Nanobody variants against a Bifidobacterium protein

The target is a thiamine-binding protein domain-containing protein from Bifidobacterium.

Target sequence: MNESKQINRNAVRQEVPTDPETGKPYINTVAAVAIAPSGVGAELSEYVSQAVAVIRDSGLPNETNAMFTNIEGDLDDVLRVVRDATMKLAEQGYRTGVTLKLDIRPGFSGQLTEKSKLVDELLAE

Starting nanobody, numbered sequentially like the target: QLQLVESGGGLVQAGGSMRLSCAASRNTIHSLIGWHRQAPGKQRELVAKIIGRYTSYADSVKGRFTISRDNTKNTVYLQMNSLKVEDTAVYYCAAEEGSGEWEYWGQGTQVTVSS

Predicted starting complex, target first:
Amino acid sequence: MNESKQINRNAVRQEVPTDPETGKPYINTVAAVAIAPSGVGAELSEYVSQAVAVIRDSGLPNETNAMFTNIEGDLDDVLRVVRDATMKLAEQGYRTGVTLKLDIRPGFSGQLTEKSKLVDELLAE
Amino acid sequence: QLQLVESGGGLVQAGGSMRLSCAASRNTIHSLIGWHRQAPGKQRELVAKIIGRYTSYADSVKGRFTISRDNTKNTVYLQMNSLKVEDTAVYYCAAEEGSGEWEYWGQGTQVTVSS
């Protein structure tokens, strides 16, 4: 029951959750990543799908669109998954291009889908 | 979409302990889960939150309350030790999944600490 409006958490500094064992902070990160080899010709989609499969098997929330695979999690985990996906192609000897954009919002979760949900709600008014 | 059900509240003497449970209808490991409380005539306040294994606490409960989870049961716990009369409140479990607002709420469970 929400009897009063909550303060918009996007406008306020957030308390950062920490790992009780190590003190490591949880740094929520959304990444848009595109990973592709150079020089593979007609088989490009086969190799791209190998890198995307690493992201999909990571256990982190993810979604793939026409240009990027998006993932969300703690910054260290996100970067590790990007590294592992990159290694899938690079260890086979391919020249590999990686495009990466990070959006870091400490103290949040569920950011992967939130912008599209908000836009849908506003347009339905 | 996400249902949250609190349990474990009741009457306890000051200095005592109590554990609250928040059972979720699906996996919430990637969601921010918070325990809130509301005493009569007061604003609802966040007392602890968890995402994955990461936690934080309001100053008023640090060292006395511990939030934890059991992912095999889709359940988040609040262990409350060294309870004080001022901890008397209805305790609510809530989840936030990106909006900047707590989107899903349980019905609440009453905790009453007697002197």

Every structure and outcome here comes from computational prediction, not measurement.

If we change S to W's smaller aromatic relative, Y, at position 56, in the binder's CDR2 loop, should we expect an improvement? Yes, predicted binding improves, and this design becomes the running best. S56 only grazes target E15, V16 and P17, whereas Y56 rests against E15 and P17. The broad ring probably covers this loop better, though the binder also shifts and other contacts change.

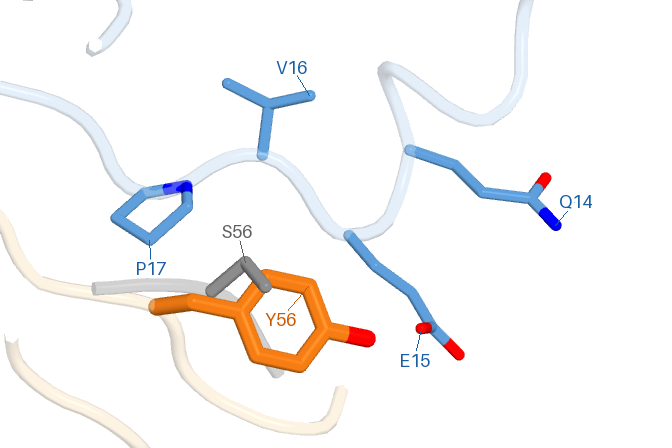
S to Y at position 56 near target E15 and P17, with the old side chain gray, the new one orange and target residues blue. Each close-up shows one of several predicted models, with close polar atoms joined by dashes; the description keeps to bonds found in a majority of the models.

Does S to R at position 99, in CDR3, cost the binder affinity? No, predicted affinity is preserved, and the running best keeps S99. Serine hardly reaches target E114, while arginine forms salt bridges with target E114 and E121. It also nears the target's positive K117, which may cancel the benefit.

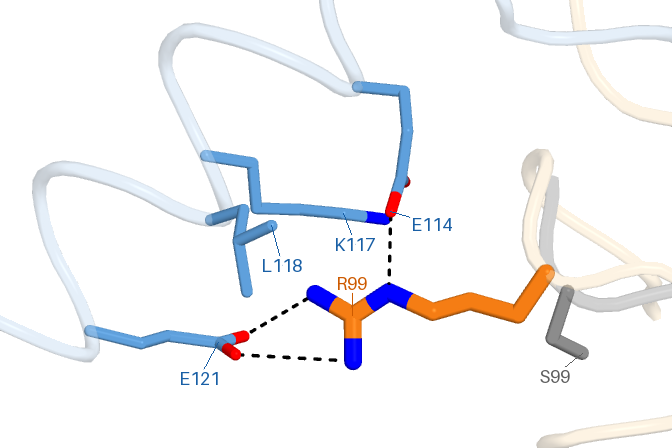
S to R at position 99 near target E114, K117 and E121, with the old binder laid onto the new pose.

How does predicted affinity respond to R to M at position 53, in CDR2? It falls, so R53 stays. Arginine forms salt bridges with target D19 and D77, but neutral methionine only brushes target T18, D19 and P20. Binder Y54 also loses contact with target D74. This acidic patch appears to prefer a positive partner.

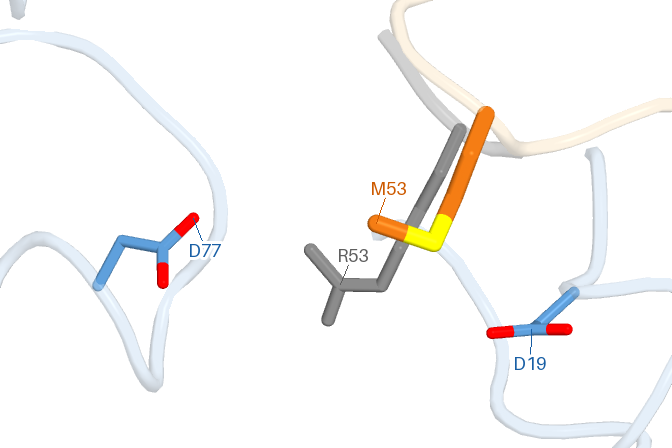
R to M at position 53 near target D19 and D77.

Could H to F at position 30, in CDR1, give the binder a tighter hold? No, the predicted hold stays similar, and H30 remains. Both rings lie against target L60 and P61. Phenylalanine touches target G59 but cannot keep histidine's hydrogen bond to its backbone, suggesting that this bond is dispensable.

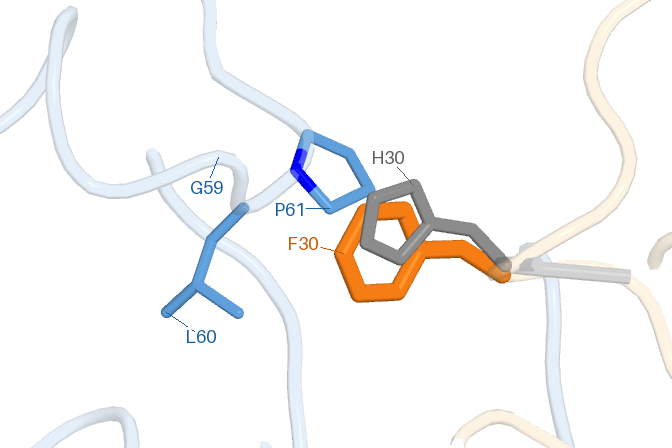
H to F at position 30 near target G59, L60 and P61.

Should we expect H to W at position 30 to improve the binder? No, expect no meaningful change, so the edit is set aside. Like histidine, tryptophan hydrogen-bonds to the backbone of target G59 and meets target L60 and P61. Its larger ring finds no new partner.

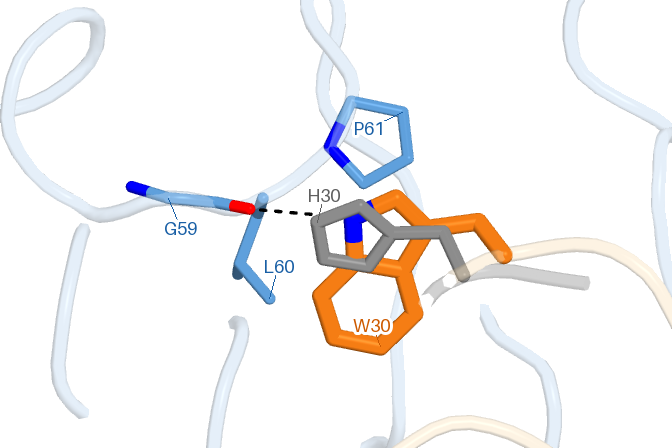
H to W at position 30 near target G59, L60 and P61.

Does the design with G to A at position 98, in CDR3, lose affinity? No, predicted affinity is preserved, and G98 stays. Glycine's backbone hydrogen bond to target Q111 gives way to faint contacts, and the binder's links to target D74 and D77 disappear. None of these seems essential.

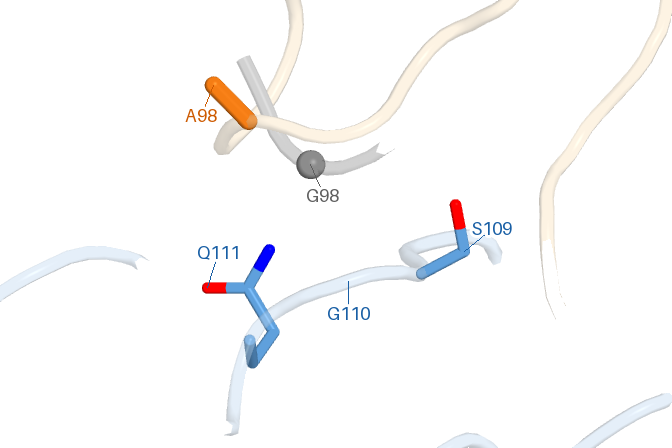
G to A at position 98 near target S109, G110 and Q111.

What happens to predicted affinity with I to M at position 33, in CDR1, plus G to P at position 52, in CDR2? It falls sharply, and both edits are dropped. Neither original residue touches the target steadily, and the variant cannot be placed reliably, so contacts do not explain the result. Proline might distort the loop, or methionine might disturb the binder's own packing.

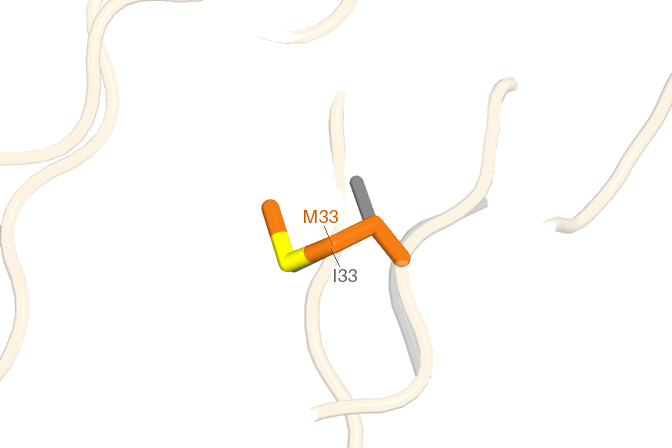
I to M at position 33, with the variant laid onto the earlier pose and no target residue close enough to draw.

Could K to S at position 49 with Y to N at position 54, both in CDR2, tighten the hold? No, the predicted hold is far looser, and neither edit is kept. In the running best, K49 lies against target E15 and P17, forming a salt bridge with E15 and a hydrogen bond to its backbone. Binder Y54 nestles among target P17, T18, D19, P25, Y26 and D74. With both side chains shortened, no dependable binding arrangement emerges, and either edit could be responsible.

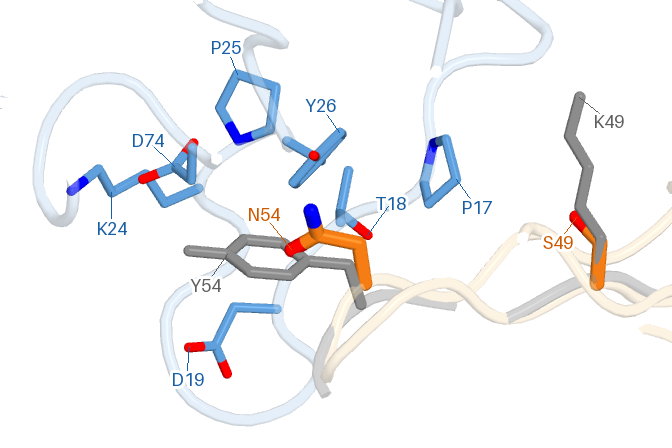
K to S at position 49 and Y to N at position 54, laid onto the earlier pose near target P17, P25 and Y26.

If we introduce only Y to N at position 54, should the binder improve? No, expect a steep decline, so Y54 stays. Even with K49 intact, the binder's placement is uncertain. Asparagine can form hydrogen bonds, but it probably cannot replace a large ring packed against the target's prolines and Y26.

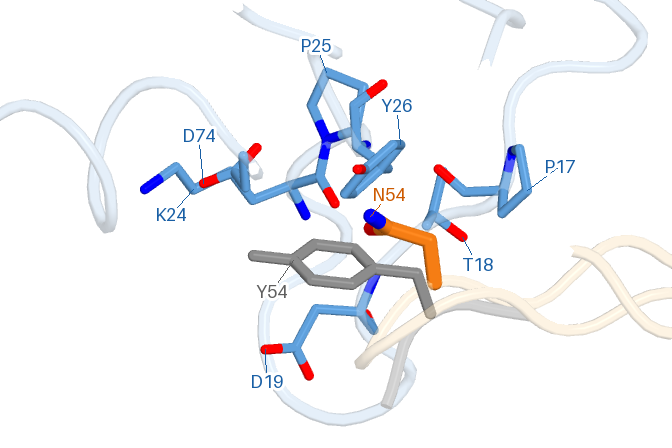
Y to N at position 54, laid onto the earlier pose near target P17, P25, Y26 and D74.

Does the binder lose affinity with K to Y at position 49 and Y to R at position 54? Yes, predicted affinity drops greatly, and the running best stands. No trustworthy pose emerges. Tyrosine cannot make lysine's salt bridge with target E15, and charged, flexible arginine may fit poorly where the ring of binder Y54 sits, but the two effects cannot be separated.

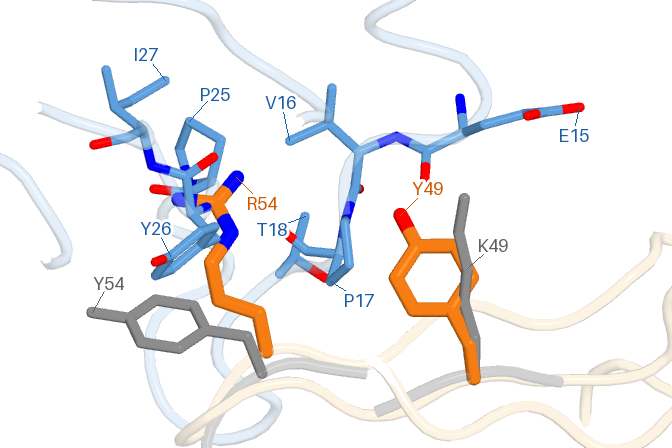
K to Y at position 49 and Y to R at position 54, laid onto the earlier pose near target E15, P17 and Y26.

How does predicted affinity change with E to M at position 96 and E to L at position 97, both in CDR3? It rises, and this design becomes the running best. E96 hydrogen-bonds to target S109, and M96 does so through its backbone. E97 skims target G110, whereas L97 leans on target E114. Binder L32 also settles against target F108 and S109, while links to target D74 and D77 are lost. Nonpolar side chains may seat better here than acidic ones, but this design cannot tell us which edit matters.

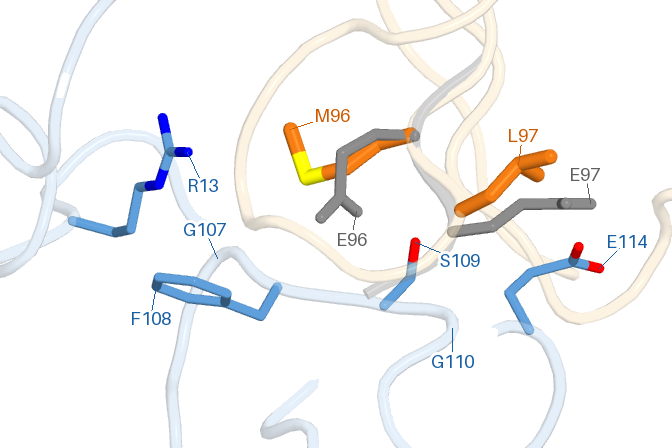
E to M at position 96 and E to L at position 97 near target F108, S109 and E114, with the old binder laid onto the new pose.

Could R to E at position 53 strengthen the binder's grip? No, the predicted grip is much weaker, and R53 stays. The salt bridge with target D19 vanishes, glutamate scarcely reaches target T18 and P20, and binder Y56 loses its packing with target P17. Repulsion from D19 would explain why reversing the charge seems costlier than removing it with methionine.

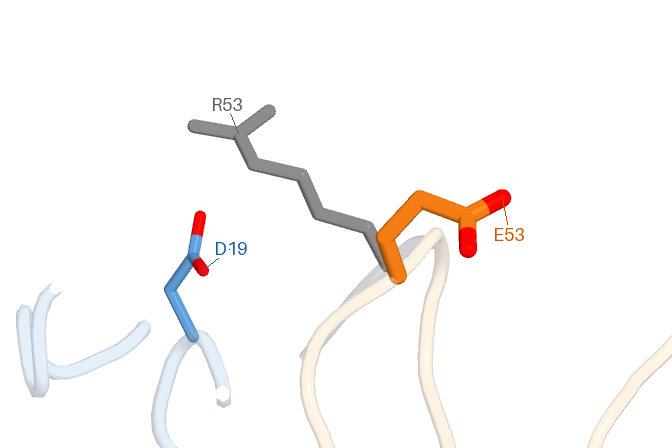
R to E at position 53 near target D19.

If we put in I to R at position 51, in CDR2, should we expect a better binder? No, expect a large decline, so I51 remains. Isoleucine sits against the rings of target P17 and Y26, while the arginine variant has no reliable placement. A long, charged side chain probably fits badly in this nonpolar spot.

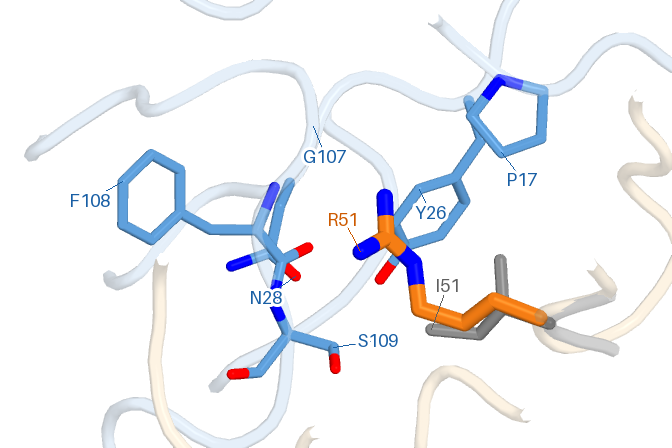
I to R at position 51, laid onto the earlier pose near target P17, Y26 and F108.

Does going back from L to E at position 97 sacrifice affinity? No, predicted affinity is preserved, though the running best keeps L97. Leucine's packing with target E114 gives way to glancing contacts with target G110, T113 and E114. Since this matters little, M96 is the likely source of the earlier pair's gain.

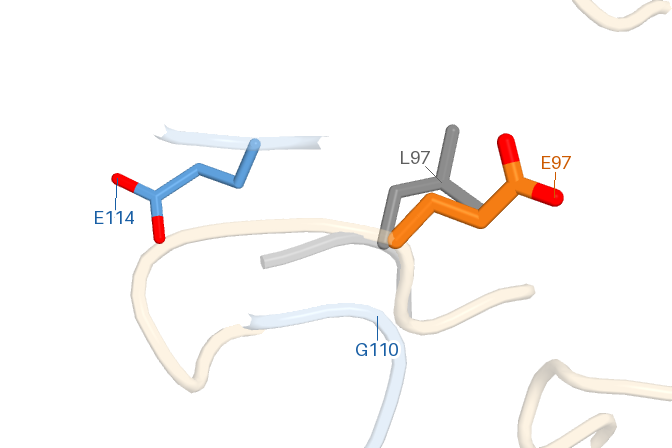
L to E at position 97 near target G110 and E114.

What does H to Y at position 30 do to predicted affinity? It holds steady, and H30 stays. Tyrosine retains both the hydrogen bond to the backbone of target G59 and the contact with target P61. Every ring tried here performs similarly, perhaps because each can rest on that proline.

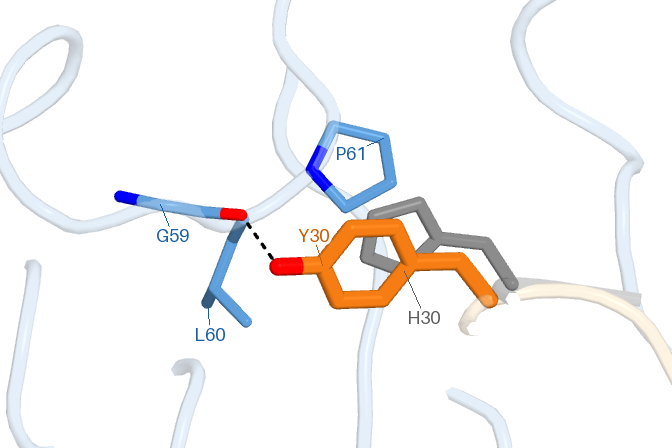
H to Y at position 30 near target G59, L60 and P61.

Could S to I at position 31, in CDR1, give a tighter hold? Yes, a tighter hold is predicted, and I31 joins the running best. Serine grazes target S109, and isoleucine only grazes target S109 and G110, so direct contacts explain little. Elsewhere, binder M96 gains packing with target F108, and binder G98 loses its hydrogen bond to target Q111. The benefit may be indirect, although the same F108 contact appears in the Y30 design without a gain.

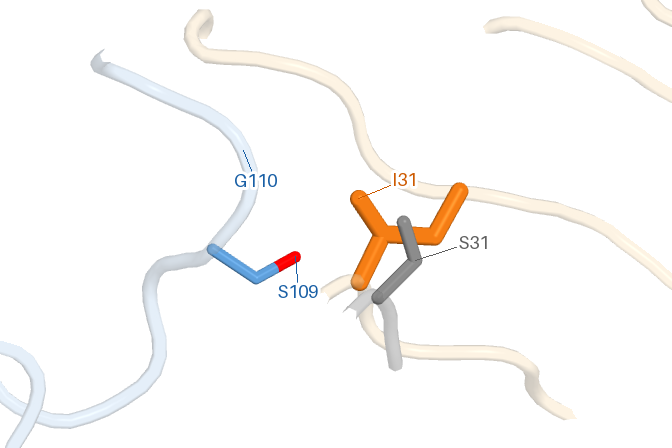
S to I at position 31 near target S109 and G110.

If we now go from M to E at position 96, should the binder improve? No, expect a decline, so M96 stays. Both residues make a backbone hydrogen bond to target S109, but only methionine lies against target F108. This single edit supports the idea that a nonpolar side chain suits that aromatic neighbor better than an acid does.

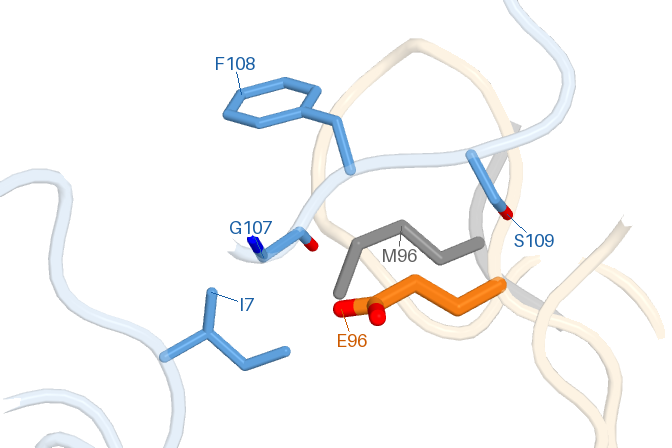
M to E at position 96 near target G107, F108 and S109.

Does combining T to I at position 55, in CDR2, with M to E at position 96 lose affinity? Yes, predicted affinity is lost, and neither edit is kept. Threonine and isoleucine make the same backbone-to-backbone hydrogen bond with target T18, while position 96 again loses its contact with target F108. The decline resembles that of E96 alone, suggesting that I55 changes little.

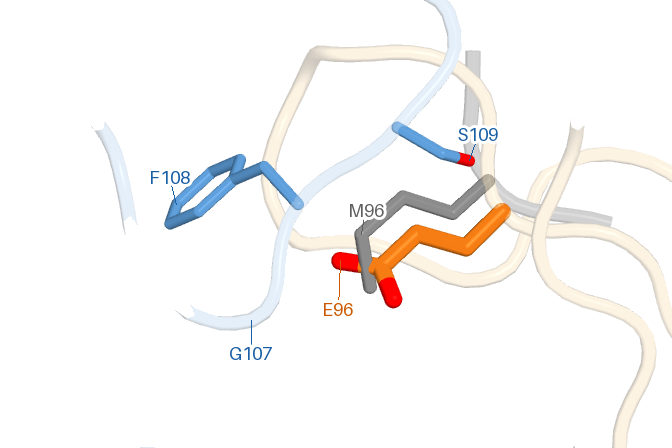
M to E at position 96 in the double variant, near target G107, F108 and S109.

The best design overall carries S to I at position 31, S to Y at position 56, E to M at position 96 and E to L at position 97. It is predicted to bind far better than the starting nanobody, with moderate confidence in the modelled interface.

Final sequence: QLQLVESGGGLVQAGGSMRLSCAASRNTIHILIGWHRQAPGKQRELVAKIIGRYTYYADSVKGRFTISRDNTKNTVYLQMNSLKVEDTAVYYCAAMLGSGEWEYWGQGTQVTVSS

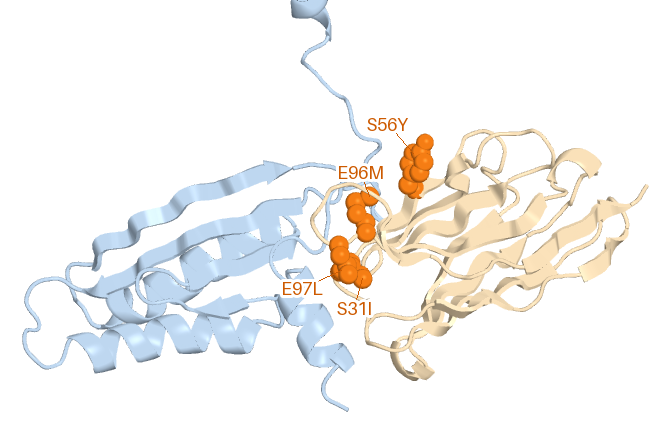
The whole final complex, with the target pale blue, the binder pale orange and side chains that differ from the start as orange spheres.

The predictions favor a binder whose CDR2 covers the target loop from E15 to Y26. On the binder, that means aromatic tyrosines at positions 54 and 56, nonpolar isoleucine at 51, and positive arginine at 53 facing target D19. Binder position 55 bonds through its backbone. Binder K49 meets target E15 and P17 and seems worth keeping, though it is never edited alone.

Around target F108 and S109, the predictions favor nonpolar methionine at binder position 96 and, for less clear reasons, isoleucine at 31. Binder position 30 accepts several rings, and the single edits at 97, 98 and 99 make little difference, even when they add salt bridges. The choices to avoid are losing the ring at 54, putting arginine at 51, removing or reversing the charge at 53, placing an acid at 96, and combining methionine at 33 with proline at 52.